# Fitting a nanobody to a RelE/ParE family toxin

The target, a bacterial RelE/ParE family toxin of a type II toxin-antitoxin system, poses a mixed chemical problem. Its site combines nonpolar helix surfaces, positively charged side chains, and the backbone of a strand and loop. A nanobody must cover the greasy parts while compensating the polar groups for the water it displaces. Every structure and binding effect described here is a computed prediction, with no measurement behind it.

Target sequence: MTLPGTARVEAAPNFLANLEGAHAFFVLQDADTAAARLAKLKSELREMVAILSWSPGSGRPARFMGTKSAQTRLKTAAVEQLAEQAGLPSLREYVIDRHIVLYAHSDNTVVLLAIKHQRQLIYAADTLPNTD

Starting nanobody: QVQLQESGGGLVQPGGSLRLSCAASGSVSNIYIMGWYRQDPGKGRELVALINSDGDPFYAGSVKGRFTISRDNAKNTVYLEMSSLKPEDTAVYYCNALLWISEFSVAPFWGQGTQVTVSS

A model of the two together, with the target as the first chain:
């Protein structure tokens, strides 16, 4: 059970990069509507941030049951490493219309880790330093 | 950069009433939730009530039906009307505000507290 409270909410760099990627995808689909689609998504994300700040456990427990491919497991491991680096005990997903947000939390802290379209199997994570 | 000033605490008999006030100053335009927590000596802070910018309240079960939270957006002030007070309501009451600090980030700010004592 999650009690309402006051929690700090922060957006990790990977989440912001994923959001920039969503914007780029909207532009590729239809440049004329991309700004409106991004504004709507951002409005929904701000509503989510507000809910999570007083109820961090509002999302569902995170599920990363992916394929057996090595590349899929590596990408899932990178997102799980982001969650571990956040140092928070809970990992959850918040569903927003056609998108899903991955976040880690405690009773008083929320870190937004990633966002993906609901049709994507895995979150994109580019948190590794430049590999040569 | 928000300052929160609580007032209205004091000593009251069981069954009595008090009104707490919390005035916010500073960067108040980014406040989206305000509320009250309370703390007994030697214990953690307990949520009492919250109110969002639309005026929608939330109450802890222990105070629901006895306490009313309200908001005056023009004064950036939140009120807690406490009625049917019980000795177990004795605590330091802390005002809290949640602020947008960047596009997808929020942080809490706290007042210094005001003492409420319910005893005969």
């Amino acid at each position: 059970m999650t009690l309402p409270g006051t929690a700090r909410v922060e957006a990790a760099p990977n989440f912001l990069a994923n959001l920039e990627g969503a914007h780029a995808f909207f532009v590729l689909q239809d440049a004329d509507t991309a700004a409106a689609r991004l504004a709507k998504l951002k409005s929904e994300l701000r509503e989510m941030v507000a809910i999570l700040s007083w109820s961090p456990g509002s999302g569902r427990p995170a599920r990363f049951m992916g394929t057996k491919s090595a590349q899929t497991r590596l990408k899932t491991a990178a997102v799980e490493q982001l969650a571990e680096q956040a140092g928070l005990p809970s990992l959850r997903e918040y569903v927003i219309d056609r998108h899903i947000v991955l976040y880690a939390h405690s009773d008083n802290t929320v870190v937004l880790l990633a966002i993906k379209h609901q049709r994507q199997l895995i979150y994109a994570a580019d948190t590794l330093p430049n590999t040569d | 950069q928000v300052q929160l000033q609580e007032s209205g605490g004091g000593l009251v008999q069981p069954g009595g009433s008090l009104r707490l006030s919390c005035a916010a100053s500073g960067s108040v335009s980014n406040i989206y939730i305000m509320g009250w927590y309370r703390q007994d000596p030697g214990k953690g802070r307990e949520l009492v009530a919250l109110i969002n910018s639309d005026g929608d309240p939330f109450y802890a079960g222990s105070v629901k039906g006895r306490f009313t939270i309200s908001r005056d957006n023009a004064k950036n002030t939140v009120y807690l009307e406490m009625s049917s007070l019980k000795p177990e309501d004795t605590a330091v009451y802390y005002c809290n505000a949640l602020l947008w600090i960047s596009e997808f980030s929020v942080a809490p700010f706290w007042g210094q507290g005001t003492q409420v004592t319910v005893s005969s």

Numbering runs sequentially along each chain, without an antibody scheme. Each mutant is built on and compared with the working design, the best so far.

## 1. Asn96His, Trp100Val, Pro108Leu

Scored this triple mutant; predicted verdict: strongly detrimental. In the starting CDR3, Asn96 rests against target Thr6, Trp100 covers target Arg46 and Val49, and Pro108 meets target Arg8. The mutant has no reliable pose. Shrinking the tryptophan or freeing the proline's backbone could be responsible, but the mutations cannot be separated.

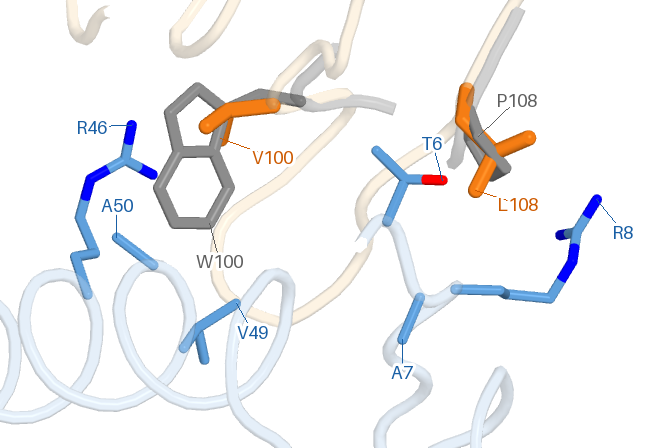
Pro108Leu and Trp100Val laid onto the earlier pose near target Arg8, Arg46 and Val49, with old side chains gray, new ones orange and target residues blue. Only one of the repeated predictions is pictured each time, with dashes for its possible hydrogen bonds; the discussion ignores those that don't recur across predictions.

## 2. Glu103Gly

The Glu103Gly mutant: drop; predicted to bind worse. CDR3's Glu103 lies against target Lys42 and forms a salt bridge with it, while its backbone hydrogen-bonds to target Arg46. Glycine yields no dependable pose, perhaps because it removes all side-chain contact and loosens the loop.

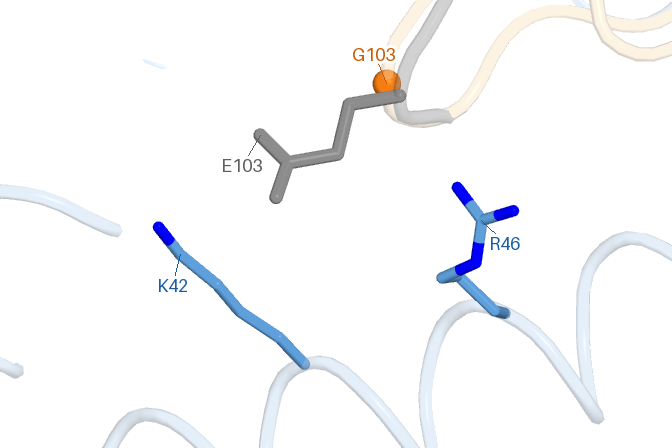
Glu103Gly with target Lys42 and Arg46.

## 3. Leu98Gln, Ile101Pro

Seemingly, this mutant's computed affinity is far lower than the working design's. In CDR3, Leu98 contacts target Thr6 and Ile101 only grazes target Arg8. One mutation adds polarity and the other constrains the backbone; with no trustworthy pose, this mutant alone cannot say which matters.

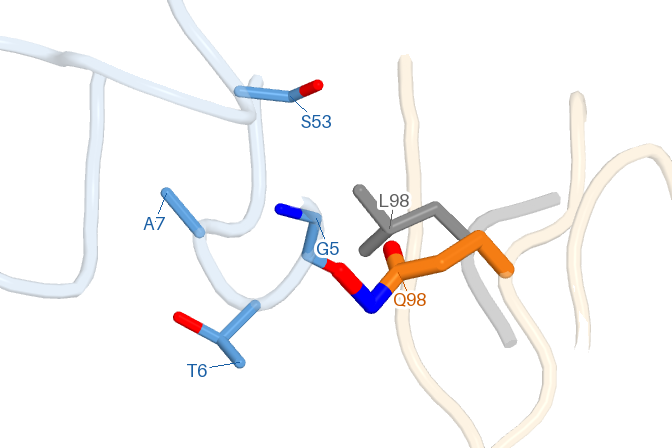
Leu98Gln with target Gly5, Thr6, Ala7 and Ser53.

## 4. Leu98Tyr, Ser105Lys

By the model's reckoning, this mutant is a weaker binder than the working design. Its placement is uncertain. Tyrosine may crowd target Thr6, where Leu98 sits, or lysine may fit poorly where Ser105 brushes the target strand from Val9 to Ala11.

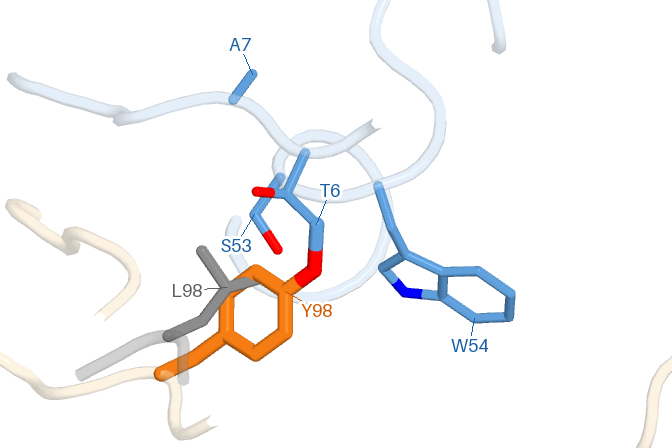
Leu98Tyr with target Thr6, Ala7, Ser53 and Trp54.

## 5. Pro108Tyr

Consider Pro108Tyr, which is predicted to worsen binding greatly. Proline's compact ring sits against target Arg8, whereas tyrosine gives no convincing pose. Proline probably both fits the space and holds this end of CDR3 in shape.

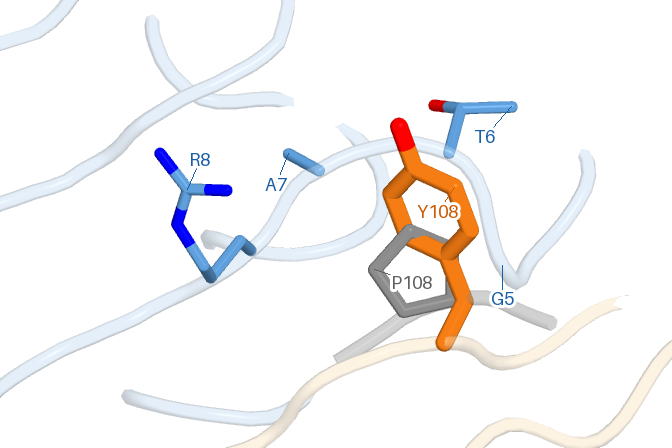
Pro108Tyr with target Thr6, Ala7 and Arg8.

## 6. Phe104Glu

The Phe104Glu mutant's affinity is estimated to be far lower than the working design's. CDR3's Phe104 nestles among target Phe15, Leu19, Lys42, Leu45 and Arg46, and the mutant cannot be placed reliably. Despite the basic neighbors, this looks like a hydrophobic pocket, where a carboxylate would shed water without replacing the ring's packing.

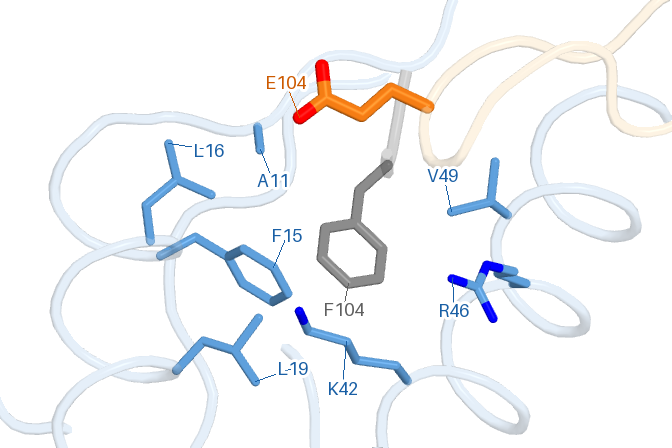
Phe104Glu with target Phe15, Leu19, Lys42 and Arg46.

## 7. Leu98Gln

Scored Leu98Gln alone; predicted verdict: beneficial. Glutamine keeps leucine's contact with target Thr6, so packing does not explain the gain, though an amide plausibly suits the polar backbone of this target loop. The result also points to Ile101Pro as the liability in mutant 3. Gln98 joins the working design.

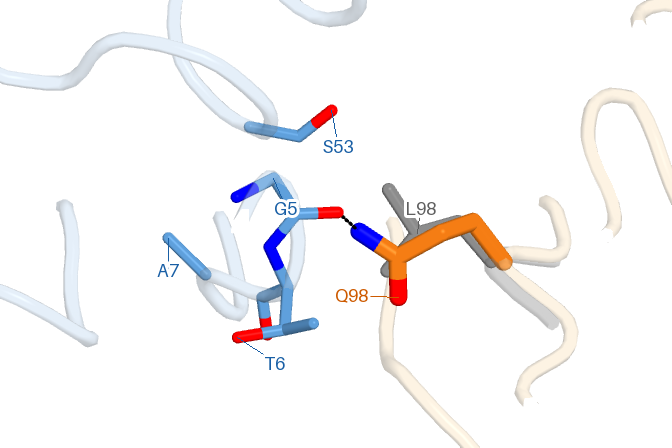
Leu98Gln with target Gly5, Thr6, Ala7 and Ser53.

## 8. Trp100Tyr, Glu103Tyr, Val106Leu

This mutant: no predicted gain, no loss. Tyr100 stays against target Arg46 and hydrogen-bonds to its backbone, but leaves target Val49. Tyr103 trades the salt bridge for packing against both target Lys42 and Arg46, retaining the backbone bond. Leu106 keeps its backbone bond to target Val9 and its contact with target Val49, but stops packing against Val9. Binder Tyr32 also loses its hydrogen bond to target Ser53.

Gains and losses may cancel, and the salt bridge appears dispensable in this combination. None of the mutations is kept.

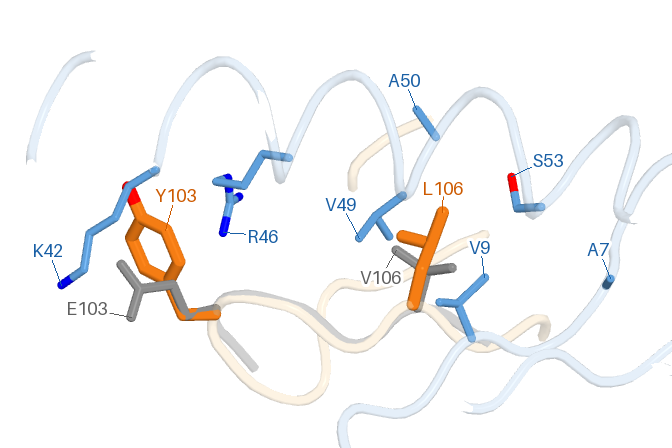
Val106Leu and Glu103Tyr with target Val9, Lys42, Arg46 and Val49.

## 9. Glu103Gln, Ser105Asn, Pro108Gln

Seemingly, this mutant's modelled affinity is far below the working design's. It neutralizes the partner of target Lys42, enlarges a residue beside the target strand, and removes the proline now touching target Thr6 and Arg8. No firm pose emerges. Mutant 5 makes the proline a suspect, without clearing the others.

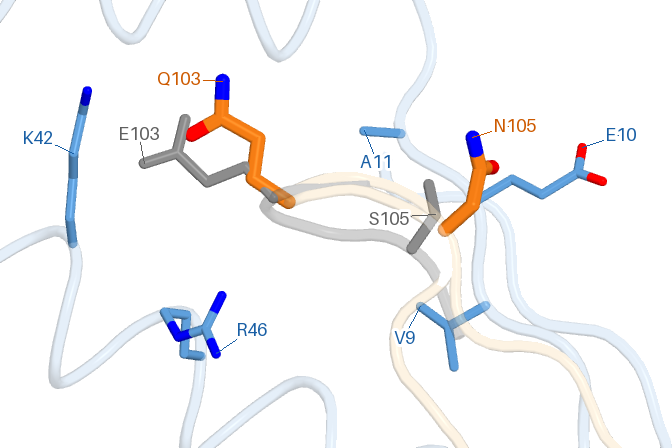
Glu103Gln and Ser105Asn laid onto the earlier pose near target Val9, Glu10, Lys42 and Arg46.

## 10. Ser105Gly, Val106Thr

By the model's reckoning, this mutant is a stronger binder than the working design. Thr106 preserves valine's backbone pairing with target Val9 and adds a hydrogen bond to that residue's backbone, although packing against target Val9 and Val49 drops away. Gly105 skims only target Val9, where serine also brushed Glu10 and Ala11.

Threonine keeps valine's strand-friendly branching while offering a hydroxyl, and glycine may let the loop settle. Neither is tested alone, and both are carried forward.

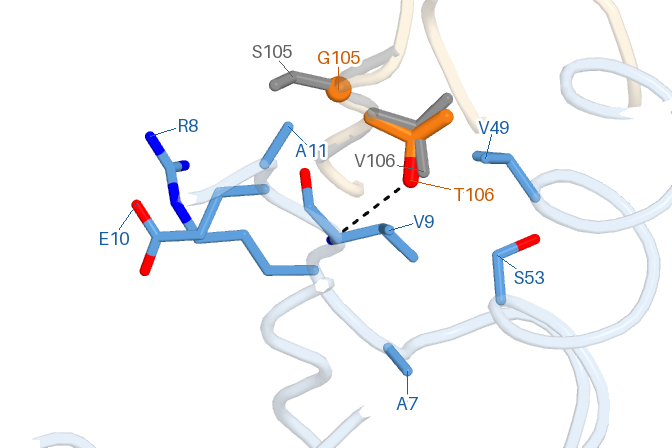
Val106Thr and Ser105Gly with the target strand from Arg8 to Ala11.

## 11. Ala107Val, Pro108Val

Consider this pair, which is expected to worsen binding sharply. Ala107 lightly touches target Arg8, and Pro108 lies against target Thr6 and Arg8. The mutant lacks a credible pose, consistent with a need for proline, though Val107 may contribute.

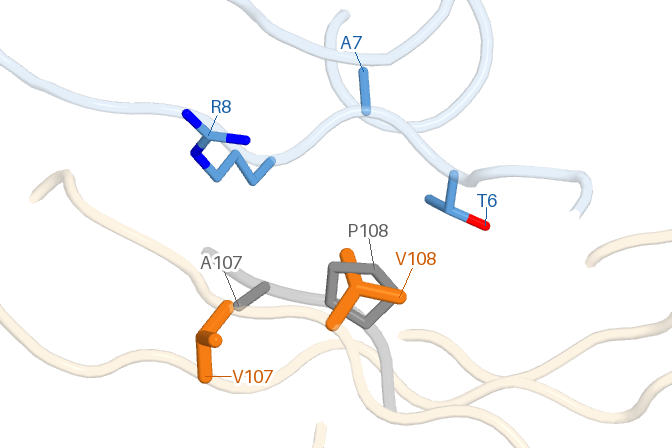
Pro108Val and Ala107Val with target Thr6, Ala7 and Arg8.

## 12. Tyr32Phe, Ile33Met, Ala107Glu

This mutant's affinity is estimated to be higher than the working design's. In CDR1, Phe32 still covers target Ala50 but gives up the hydrogen bond to target Ser53, and Met33 takes over isoleucine's contact with target Trp54. In CDR3, Glu107 turns a glancing contact with target Arg8 into a salt bridge.

Elsewhere, binder Phe58 reaches target Trp54, Thr106 packs against target Val9, and Gln98 moves a hydrogen bond from the backbone of target Gly5 to that of Ser53. The charge pair is an appealing explanation but is not isolated. All three mutations enter the working design.

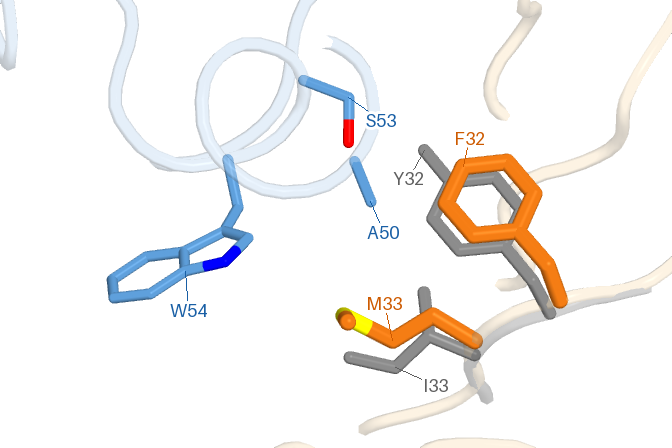
Tyr32Phe and Ile33Met with target Ala50, Ser53 and Trp54.

## 13. Phe32Trp, Leu50Tyr, Phe104Gly

Scored this mutant; predicted verdict: severely detrimental. Larger rings replace Phe32, against target Ala50, and CDR2's Leu50, against target Trp54. Glycine removes the ring filling the target pocket, whose contacts now include Leu16. No reliable pose results. An empty pocket would agree with mutant 6, though crowding is also possible.

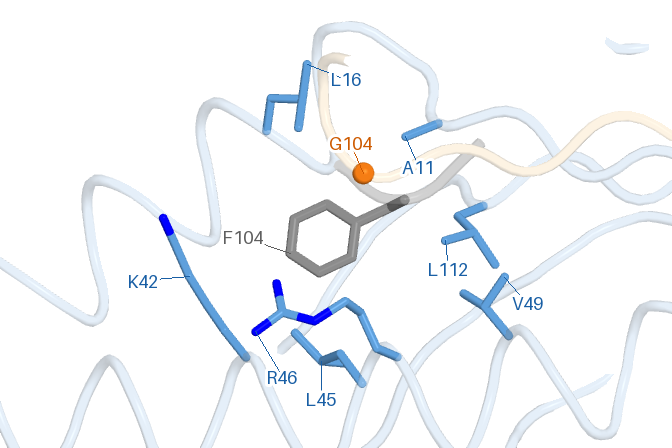
Phe104Gly laid onto the earlier pose near target Leu16, Lys42, Leu45 and Arg46.

## 14. Phe32Trp, Glu103Ile, Thr106Asn

This mutant: drop; predicted to bind far worse. It adds bulk beside target Ala50, removes the salt bridge to target Lys42, and replaces the threonine bonded to the backbone of target Val9. Without a dependable pose, the cause remains open.

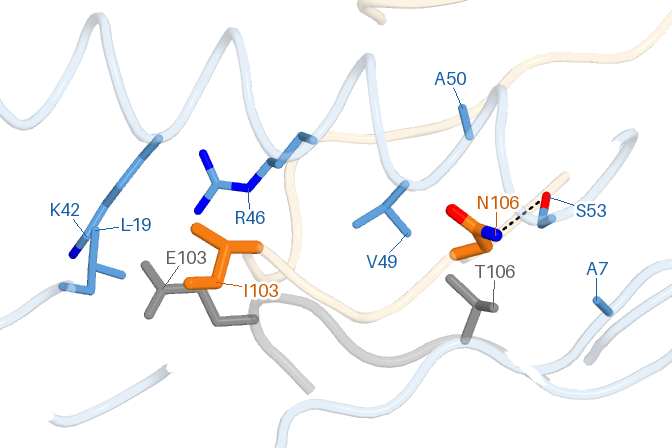
Glu103Ile and Thr106Asn with target Ala7, Lys42, Arg46 and Val49.

## 15. Asn30Gly, Phe58Val, Leu99Lys

Seemingly, this mutant's predicted affinity is about the same as the working design's. Binder positions 30 and 99 have no lasting target contact before or after. In CDR2, Val58 still touches target Trp54, suggesting that a smaller nonpolar group can serve. The working design is unchanged.

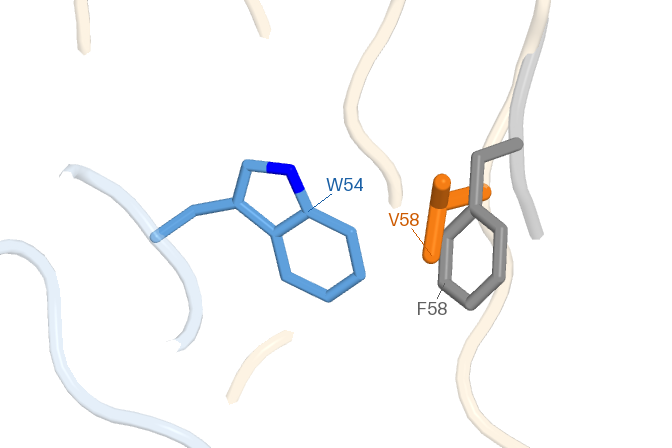
Phe58Val with target Trp54.

## 16. Phe58Asn, Pro108Leu

By the model's reckoning, this mutant is a weaker binder than the working design. Asn58 still meets target Trp54, now with a polar group. Leu108 keeps proline's contacts with target Thr6 and Ala7 but loses Arg8. Binder Met33 leaves target Trp54, Thr106 stops packing against target Val9, and Gln98 bonds to target Ser53 without engaging its backbone. Either mutation could underlie this apparent loosening.

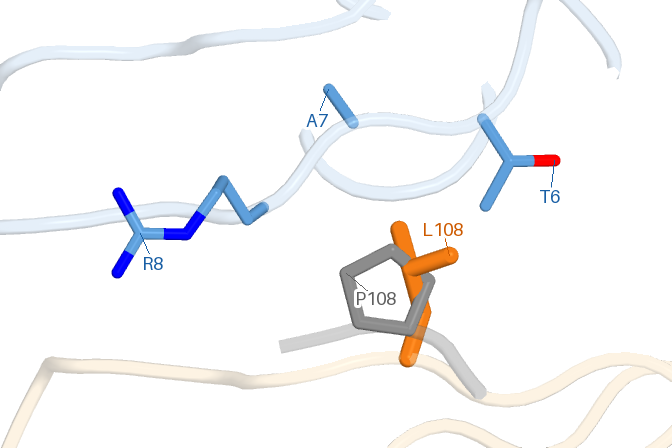
Pro108Leu with target Thr6, Ala7 and Arg8.

## 17. Leu99Lys

Consider Leu99Lys, which is predicted to leave binding about where it is. Neither side chain steadily contacts the target, which probably explains the tolerance. Binder Met33 slips off target Trp54 without evident cost. The mutation is not kept.

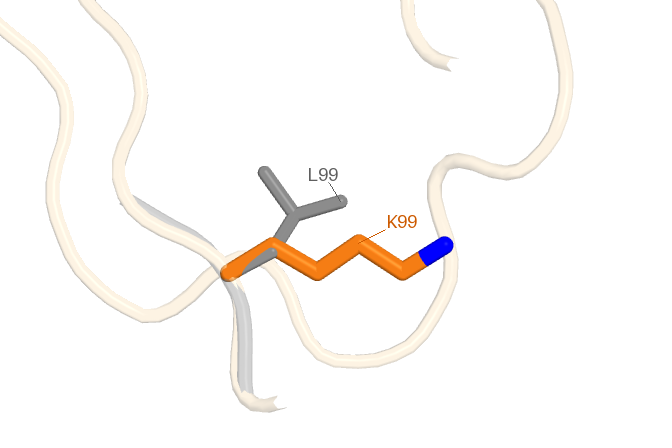
Leu99Lys, with no target residue close enough to be drawn.

## What this target wants from a binder

The best design is mutant 12, which carries Tyr32Phe, Ile33Met, Leu98Gln, Ser105Gly, Val106Thr and Ala107Glu. It is predicted to bind far better than the start, with a confidently modelled interface.

Final nanobody: QVQLQESGGGLVQPGGSLRLSCAASGSVSNIFMMGWYRQDPGKGRELVALINSDGDPFYAGSVKGRFTISRDNAKNTVYLEMSSLKPEDTAVYYCNAQLWISEFGTEPFWGQGTQVTVSS

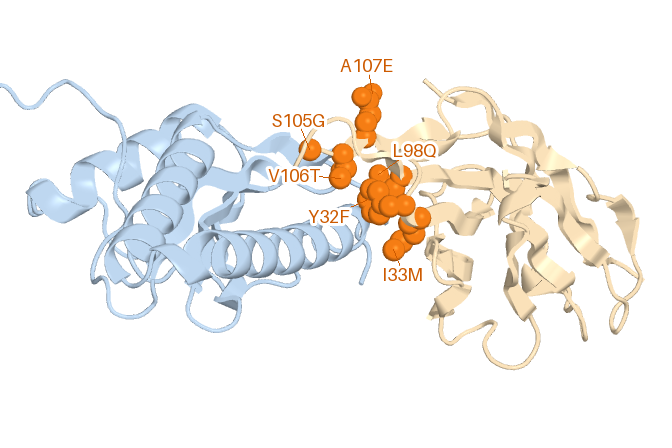
The whole final complex, with the target pale blue, the binder pale orange and side chains that differ from the start as orange spheres.

The predictions favor a CDR3 that fills the target's helical pocket with Phe104 and pairs with its strand at Val9. Along that strand they favor a small residue at binder position 105, a branched hydrogen-bonding threonine at 106, glutamate at 107 facing target Arg8, and proline at 108. Support for the first three comes only from combined mutations.

The models also favor glutamine at binder position 98, an aromatic ring at 100 against target Arg46, and a substantial side chain at 103 against target Lys42, either glutamate or possibly tyrosine. Nonpolar binder residues at 32, 33, 47, 50 and 58 cover target Ala50 and Trp54, while framework Tyr37 and Trp110 meet target Gly5 and Thr6. Binder positions 30 and 99 appear tolerant.

The predictions argue against charging or emptying position 104, replacing Pro108, placing glycine at 103 and, by inference, introducing proline at 101.